The target, a bacterial DUF4325 domain-containing protein, poses a mixed chemical problem: glycine-rich loops with exposed backbone and aromatic side chains lie beside a strongly acidic helix. An 84-residue minibinder has to meet both surfaces at once. All structures and outcomes here are computed predictions, untested by experiment.

Target sequence: MDSIMIKVATDFSPFPGSRYMSEGKHSGEEFRNNLLAPAFKKALEENKKVIVNLDGTAGYGTSFLEEIFGGLIRENNFDYTEVINRLEIISNEEDYLREDALEFIQDANEARNTDEATI

Starting binder: DEEVEEEIKRLEKLIYKVQERYVDVDADGNPVVVDREALAIALLPLPAMLRRIERVSRRSPRVRRAIRSLRRMIRWIKRLLRRS

In silico complex, binder last:
Amino acid sequence: MDSIMIKVATDFSPFPGSRYMSEGKHSGEEFRNNLLAPAFKKALEENKKVIVNLDGTAGYGTSFLEEIFGGLIRENNFDYTEVINRLEIISNEEDYLREDALEFIQDANEARNTDEATI
Amino acid sequence: DEEVEEEIKRLEKLIYKVQERYVDVDADGNPVVVDREALAIALLPLPAMLRRIERVSRRSPRVRRAIRSLRRMIRWIKRLLRRS
């Protein structure tokens, strides 16, 4: 399976910032809207994986990571199984970020399921 | 209590403000310091804030990972200041 590669440090910013564009530069909302969500849309159309390389940055706050990964479910309404099957995360400098990313995606999916069940 | 998570969010936001105000990206995509003296002053309280968070016992795995991320971000600013 072919892949679409995104390296945050070089394709976006060496110091990722806050959650929302309204809060400042290099936001998770900006990265997700301009790079990650379009890559997933293309990957679905072309049957590809999306590789996100997190190495080489100043580091990541939880708000940024939740926005870019959880936001794929919450904001872009991608299918959970498709995201999990197509997403690959490279994080050698901060190996624990892979677990954070998966937890944020799972949390967002659970939240969406709860909203669908709310009566 | 959720007090630790709120302190983590506070420190994250402060780090982002420091980076945004005193660090820029040059034409080659490399971070550069805009105002060295101002960055040094803005950096001063960050290690102490992290140490307060680190002293709270009974940390969940997610909290422990967030602390590692905060530590990295503060170290990154320190290294950038030294190189500038």
């Amino acid at each position: 399976m072919d892949s679409i590669m995104i390296k945050v440090a070089t394709d976006f910013s060496p110091f990722p910032g806050s959650r929302y564009m309204s809060e400042g530069k290099h936001s998770g909302e900006e990265f997700r809207n301009n790079l990650l969500a379009p890559a997933f849309k293309k990957a679905l159309e072309e049957n590809k994986k999306v590789i996100v390389n997190l190495d080489g940055t100043a580091g990541y706050g939880t708000s940024f990571l939740e926005e870019i990964f959880g936001g794929l479910i919450r904001e872009n309404n991608f299918d959970y199984t498709e995201v999990i099957n197509r997403l690959e995360i490279i994080s050698n400098e901060e190996d624990y970020l892979r677990e954070d990313a998966l937890e944020f995606i799972q949390d967002a999916n659970e939240a969406r399921n709860t909203d669908e069940a709310t009566i | 209590d959720e007090e630790v998570e709120e302190e983590i969010k506070r420190l994250e936001k402060l780090i982002y403000k420091v980076q945004e105000r005193y660090v820029d990206v040059d034409a080659d995509g490399n971070p550069v310091v805009v105002d060295r003296e101002a960055l040094a002053i803005a950096l001063l309280p960050l290690p102490a804030m992290l140490r307060r968070i680190e002293r709270v016992s009974r940390r969940s795995p997610r909290v422990r990972r967030a602390i590692r991320s905060l530590r990295r971000m503060i170290r990154w600013i320190k290294r950038l200041l030294r190189r500038s």

Each candidate is built on, and compared with, the current lead, initially the starting binder. Edits always refer to binder residues.

What happens with Glu12Trp, Asp24Met, Met73Phe and Trp76Tyr? In the first helix, Glu12 hydrogen-bonds to target Thr62; on a strand, Asp24 grazes target Phe15. In the third helix, Met73 lies against target Gly59 and Tyr60, and Trp76 against target Phe15 and Ala58.

Result: The candidate scores level with the current lead, which stays. Trp12 trades hydrogen bonding for packing on target Tyr60 and Gly61, Phe73 and Tyr76 sit against target Phe15 and Ala58, and Met24 makes no lasting contact. Added aromatic packing may offset the lost polar contacts.

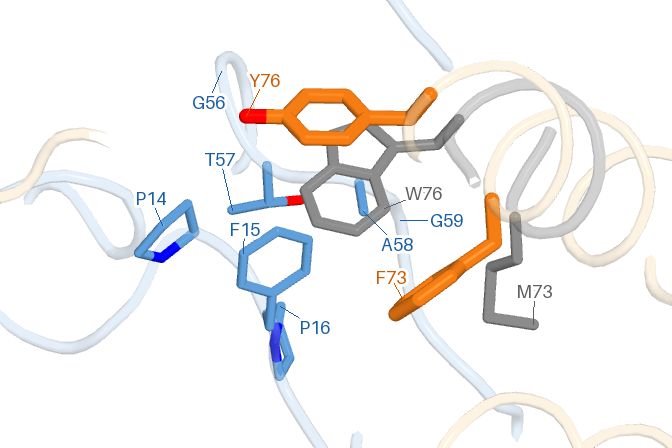
Met73Phe and Trp76Tyr near target Phe15 and Ala58, with old side chains gray, new ones orange and target residues blue. Here and below, any dashes link polar atoms that lie close in one sampled model; a bond that most other predictions lack is treated as absent in the text.

How do Tyr16Gln, Glu20Lys, Arg65Glu and Ser69Thr fare? In the first helix, Tyr16 hydrogen-bonds to the backbone of target Gly17 and Gly61, and Glu20 touches target Gly24 and Lys25. In the third, Arg65 forms salt bridges with target Glu99, Asp100 and Glu103, while Ser69 brushes target Tyr96.

Result: This candidate scores far below the current lead. No reliable placement is predicted. Repulsion is a plausible cause, since both charge reversals would put like charges together.

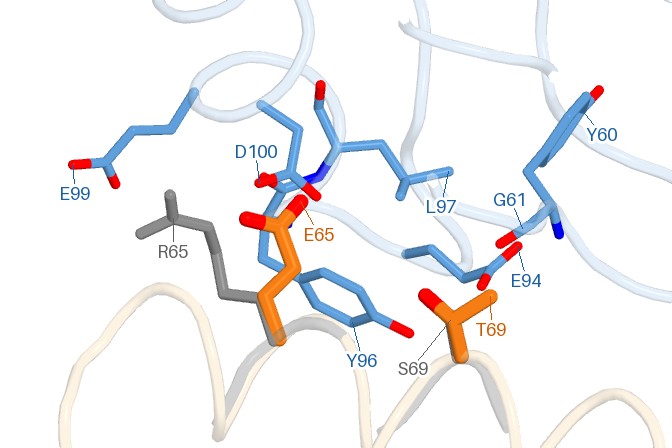
Arg65Glu and Ser69Thr, overlaid on the earlier pose, near target Tyr96, Glu99 and Asp100.

What about Gln19Glu, Glu20Tyr, Arg68Pro and Ser69Asn? Gln19, in the first helix, rests on target Phe15, and Glu20 on target Lys25. Arg68, in the third, leans on target Tyr96, which Ser69 only skims.

Result: The design comes out far behind in the prediction, with no dependable pose. Proline lacks the backbone NH that a helix uses and may distort this one, though the other edits could contribute.

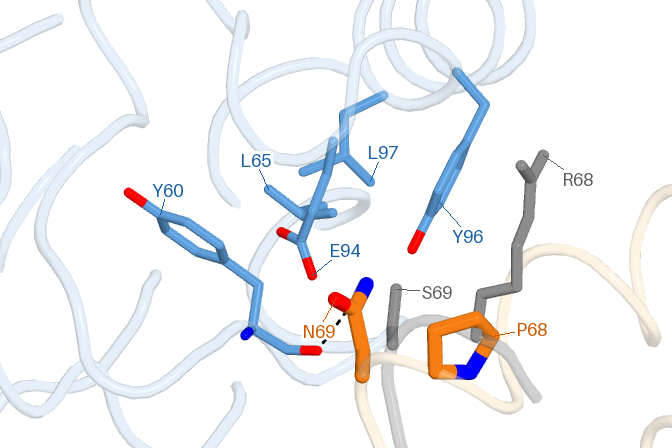
Ser69Asn and Arg68Pro near target Tyr60, Glu94 and Tyr96.

What follows from Arg68Ala and Arg72His? Arg68 lies against target Tyr96. One turn along, Arg72 forms salt bridges with target Glu93 and Glu94 and hydrogen-bonds to the backbone of target Thr57.

Result: The modelled interaction gets stronger, and this becomes the current lead. Ala68 still touches target Tyr96 and adds a hydrogen bond to it through its own backbone. His72 gives up the salt bridges but keeps its contacts with target Thr57 and Glu94. Shorter side chains may let the helix settle better, although neither edit is tested alone.

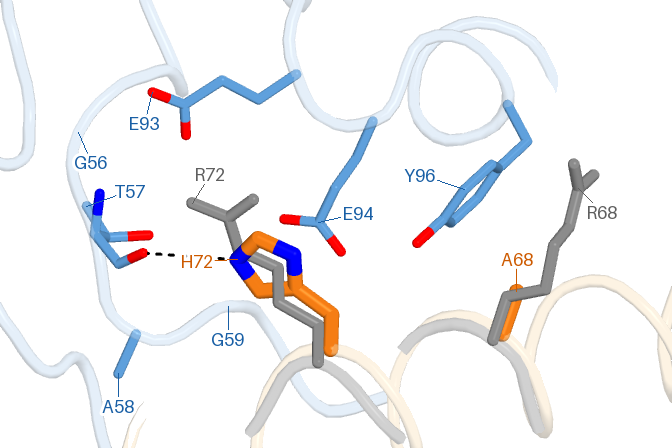
Arg72His and Arg68Ala beside target Thr57, Glu93, Glu94 and Tyr96.

Where do Asp24Trp and Arg65Tyr leave the design? Asp24 hardly reaches target Phe15. Arg65 lies along target Tyr96, Glu99 and Asp100 and pairs its charge with target Asp100 and Glu103.

Result: It scores far below the current lead. Trp24 remains peripheral, and Tyr65 keeps the packing but cannot form salt bridges. Losing a positive charge against the acidic helix is the likeliest explanation.

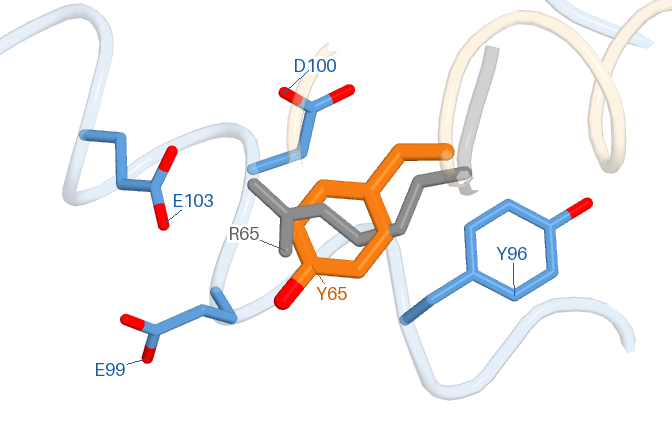
Arg65Tyr facing target Tyr96, Glu99, Asp100 and Glu103.

How does the prediction respond to Glu20Tyr and Val23Thr? Glu20 touches target Lys25 and hydrogen-bonds to its backbone. Val23, on the first strand, sits against target Phe15.

Result: The modelled interaction gets weaker. Both new residues still touch the same partners, but Tyr20 loses the hydrogen bond, and Thr23 brings a hydroxyl to an aromatic surface. Either could outweigh the contacts gained elsewhere.

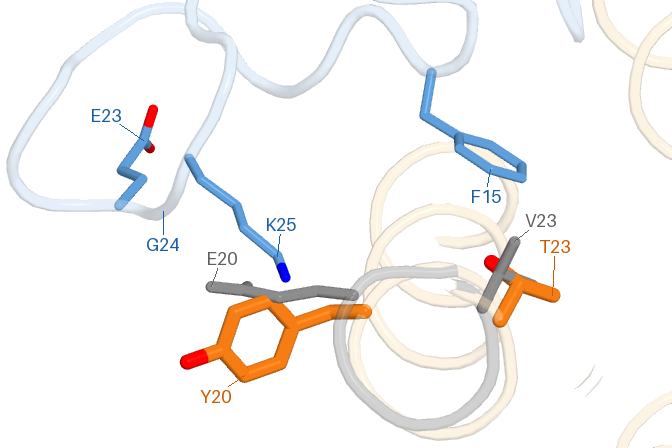
Glu20Tyr and Val23Thr near target Phe15, Gly24 and Lys25.

What is the effect of Lys13Ala and Arg62Ala? Lys13, in the first helix, just grazes target Glu23. Arg62, in the third, forms salt bridges with target Glu103 and Asp107.

Result: The prediction is essentially unchanged, and the current lead stays. Neither alanine holds a contact with the target. The Arg62 salt bridges apparently add little, perhaps because water competes well for charges at an interface's edge.

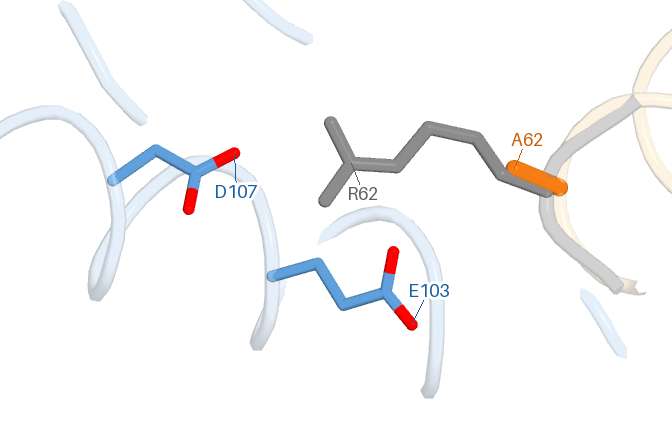
Arg62Ala opposite target Glu103 and Asp107.

What do Asp24Glu and Ala68Leu do? Asp24 has only glancing contact with target Phe15, while Ala68 touches target Tyr96 and hydrogen-bonds to it through the binder backbone.

Result: The candidate ties with the current lead and is not kept. Glu24 and Leu68 repeat the old contacts. A backbone hydrogen bond needs no particular side chain, which may explain why leucine serves as well as alanine.

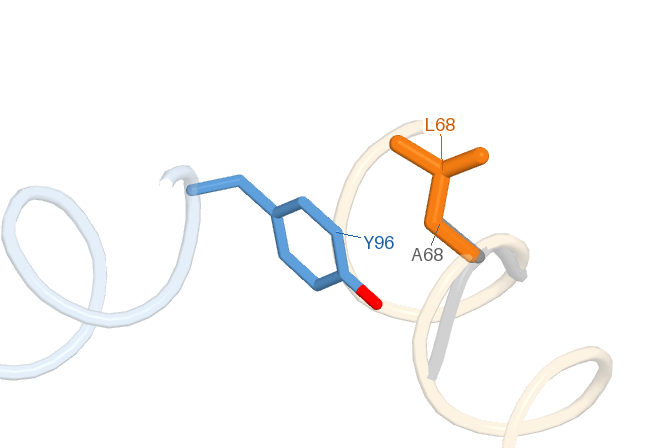
Ala68Leu beside target Tyr96.

How does Glu20Asp fare alone? Glu20 rests against target Lys25 and hydrogen-bonds to its backbone.

Result: This design comes out ahead in the prediction and becomes the current lead. Asp20 keeps those contacts and adds a hydrogen bond from its own backbone to target Lys25. On the binder's second strand, Pro31 regains contact with target Phe15. The same charge on a shorter side chain probably fits this loop more closely.

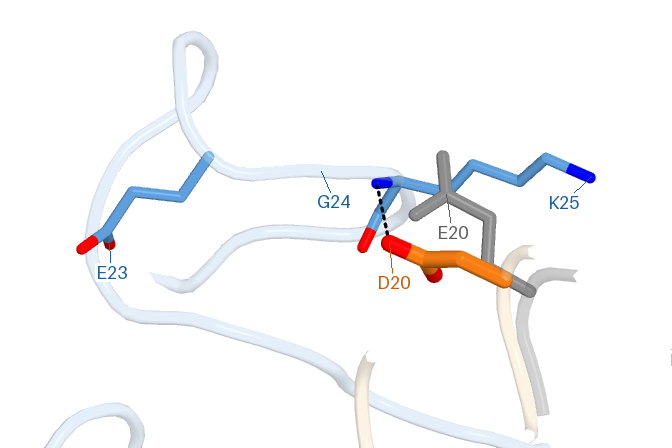
Glu20Asp next to target Glu23, Gly24 and Lys25.

What happens with Met73Arg alone? Met73 lays its flexible, nonpolar side chain against target Gly59 and Tyr60.

Result: The modelled interaction gets much weaker. Arg73 points instead toward target Phe15 and hydrogen-bonds to the backbone of target Pro16, Ala58 and Gly59. Meanwhile, binder Glu12 loses its hold on target Gly61 and Thr62. In these surroundings, arginine seems to win its new bonds by disturbing the fit nearby.

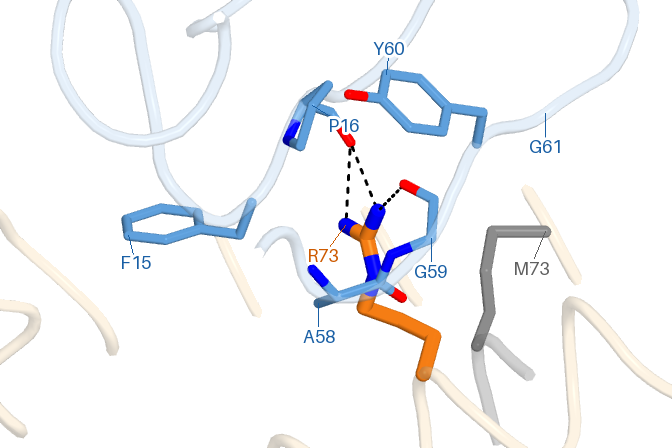
Met73Arg among target Phe15, Pro16, Ala58, Gly59 and Tyr60.

What comes of Tyr16Ala and Arg62His? Tyr16 lies against target Gly17 and Ser18 and hydrogen-bonds to the backbone of target Gly17 and Gly61. Arg62 pairs with target Glu103 and Asp107.

Result: The candidate scores about the same, so the current lead remains. Ala16 keeps the packing without the hydrogen bonds, His62 only brushes target Glu103, and binder Asp20 gains a salt bridge with target Lys25. The tyrosine ring appears dispensable, though that gain may mask a cost.

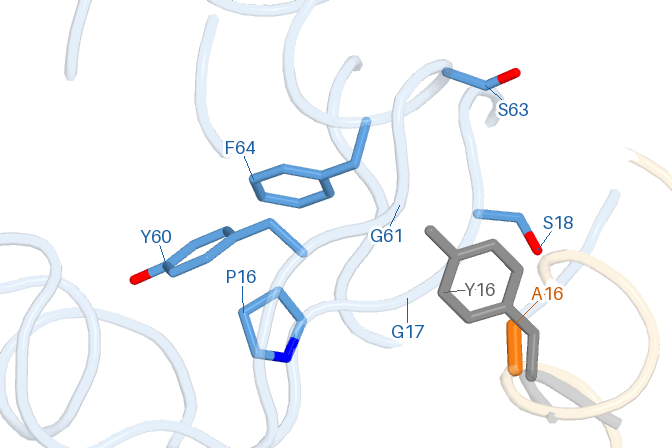
Tyr16Ala near target Gly17, Ser18 and Gly61.

How do Gln19Arg, Arg62Gln, Ala68Gln and Met73Glu compare? Gln19 touches target Phe15, Arg62 pairs with target Glu103 and Asp107, Ala68 meets target Tyr96, and Met73 covers target Gly59 and Tyr60.

Result: The design falls far behind in the prediction. Arg19 reaches target Pro16 and Ala58, Gln62 loses contact, Gln68 behaves like alanine, and Glu73 no longer touches target Tyr60. Binder Glu12 and Asp20 also lose hydrogen bonding. Since positions 62 and 68 have tolerated other edits, suspicion falls on the new charges at 19 and 73.

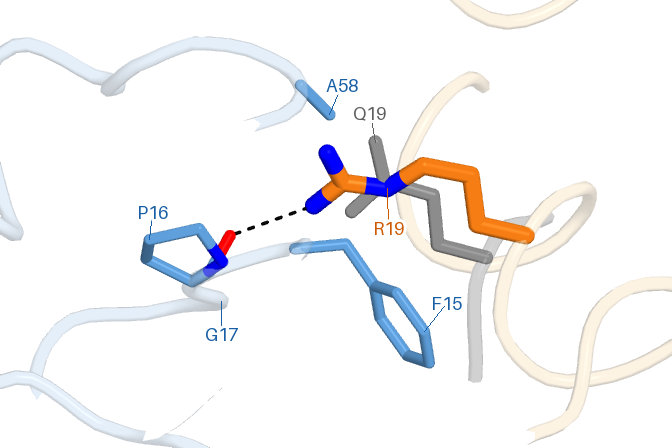
Gln19Arg near target Phe15, Pro16 and Ala58.

What about Glu12Asn, Tyr16Lys, Val23Ile and Trp76Met? Glu12 hydrogen-bonds to target Thr62, and Tyr16 to the backbone of target Gly17 and Gly61. Val23 and Trp76 both touch target Phe15, with Trp76 also covering target Thr57 and Ala58.

Result: The candidate scores far below the current lead. Asn12 scarcely reaches the target, and Lys16 switches to the backbone of target Pro16 and Gly59. Ile23 stays on target Phe15, but Met76 keeps only target Ala58. Losing both polar anchoring and aromatic coverage probably adds up.

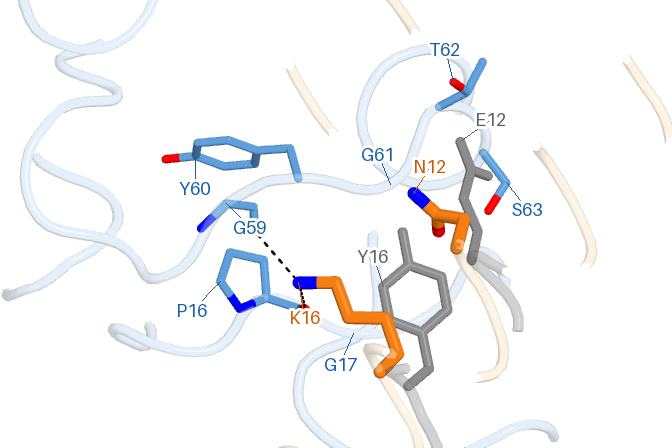
Tyr16Lys and Glu12Asn near target Pro16, Gly59, Gly61 and Thr62.

What follows from Tyr16His and Val23Thr? Tyr16 lies against target Gly17 and Ser18 and bonds to nearby target backbone, while Val23 offers a nonpolar surface to target Phe15.

Result: The modelled interaction gets weaker. His16 touches target Gly17 and hydrogen-bonds to target Ser18, Thr23 stays on target Phe15, and binder Asp20 loses the hydrogen bond made by its backbone. Val23Thr has now appeared in two candidates that fall behind, suggesting, without proving, that a polar group fits poorly there.

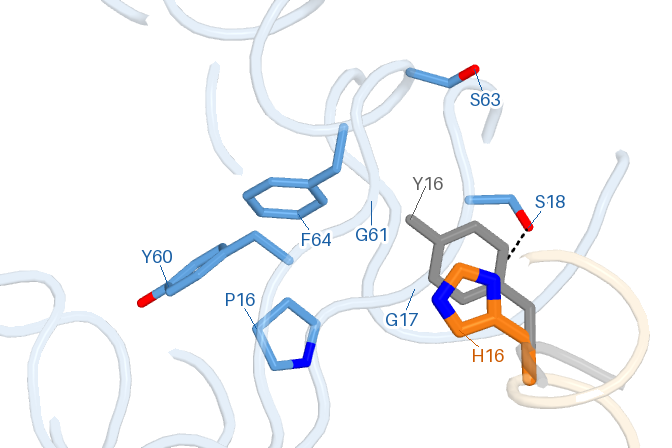
Tyr16His beside target Gly17, Ser18 and Gly61.

Where do Tyr16Asn, Val34Lys, Ser69Gly and Met73Arg leave the design? Tyr16 contacts target Gly17, Ser18 and Gly61, and Val34, in a loop, has no regular partner. Ser69 skims target Tyr60 and Tyr96, and Met73 rests on target Gly59 and Tyr60.

Result: The candidate scores above the current lead and replaces it. Asn16 hydrogen-bonds to target Ser18, the Gly69 backbone to target Tyr96, and binder Gln19 to the backbone of target Pro16. Lys34 sits near the like charge of target Lys25, which explains no gain. Arg73 now lies where methionine did, and binder Glu12 keeps its bonds. Smaller residues at 16 and 69 may make room for an arginine that was costly alone, but no single edit can take the credit.

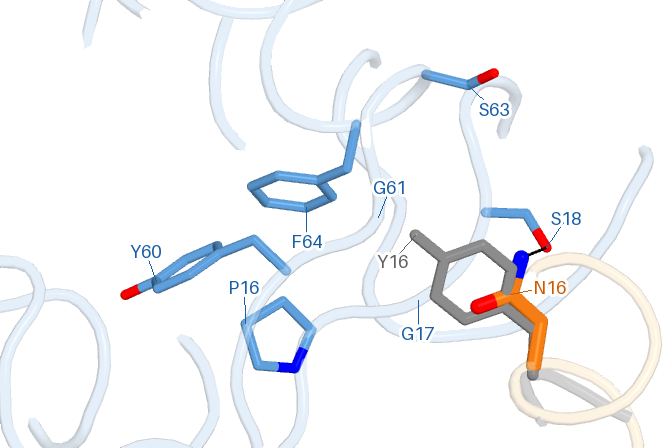
Tyr16Asn beside target Gly17, Ser18 and Gly61.

What happens with Glu12Tyr, Asn16Ser, Val25Ala and Arg73Tyr? Glu12 hydrogen-bonds to target Thr62, and Asn16 to target Ser18. Val25, on the first strand, touches target Phe15, and Arg73 lies on target Gly59 and Tyr60.

Result: The design comes out far behind in the prediction, without a trustworthy pose. Lost hydrogen bonds and thinner packing may both contribute. Ring size alone is a doubtful explanation, since aromatics at 12 and 73 were tolerated earlier.

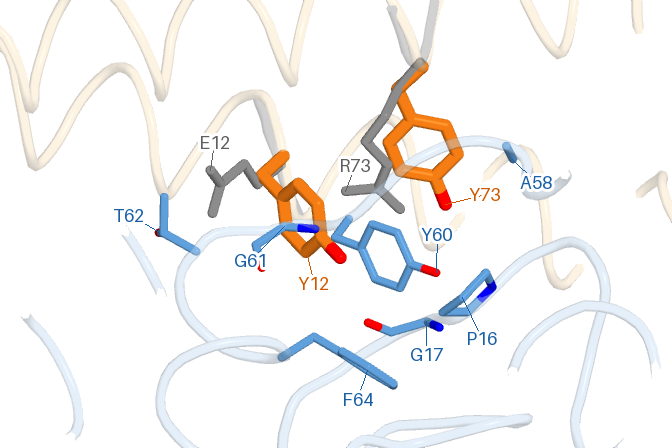
Glu12Tyr and Arg73Tyr, overlaid on the earlier pose, near target Tyr60, Gly61 and Thr62.

The best design overall carries Tyr16Asn, Glu20Asp, Val34Lys, Arg68Ala, Ser69Gly, Arg72His and Met73Arg. It scores far above the starting binder, with a confidently predicted interface.

Final binder: DEEVEEEIKRLEKLINKVQDRYVDVDADGNPVVKDREALAIALLPLPAMLRRIERVSRRSPRVRRAIAGLRHRIRWIKRLLRRS

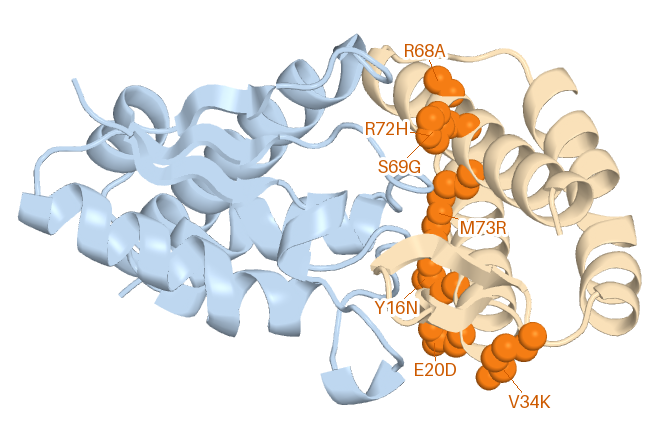
The final complex, target pale blue and binder pale orange, with side chains that differ from the start as orange spheres.

Against this target, the predictions favor a positive charge at binder position 65, facing target Glu99, Asp100 and Glu103, while Arg62 is optional. Around target Phe15, they favor nonpolar packing from binder Val23, Val25 and Pro31, with an aromatic at 76. Along the target's loops, they favor hydrogen-bonding side chains: a short acid at 20 for target Lys25 and, with less direct support, Glu12, Asn16, Gln19 and His72. Near target Tyr96, the binder backbone does the bonding, with glycine at 69 and either alanine or leucine at 68.

Position 73 does best lying on target Gly59 and Tyr60, as methionine or, with suitable neighbours, arginine. The predictions disfavor arginine there as a lone edit and, on evidence from combined edits, an acid at 73, loss of the positive charge at 65, proline at 68, tyrosine or lysine at 20 and threonine at 23.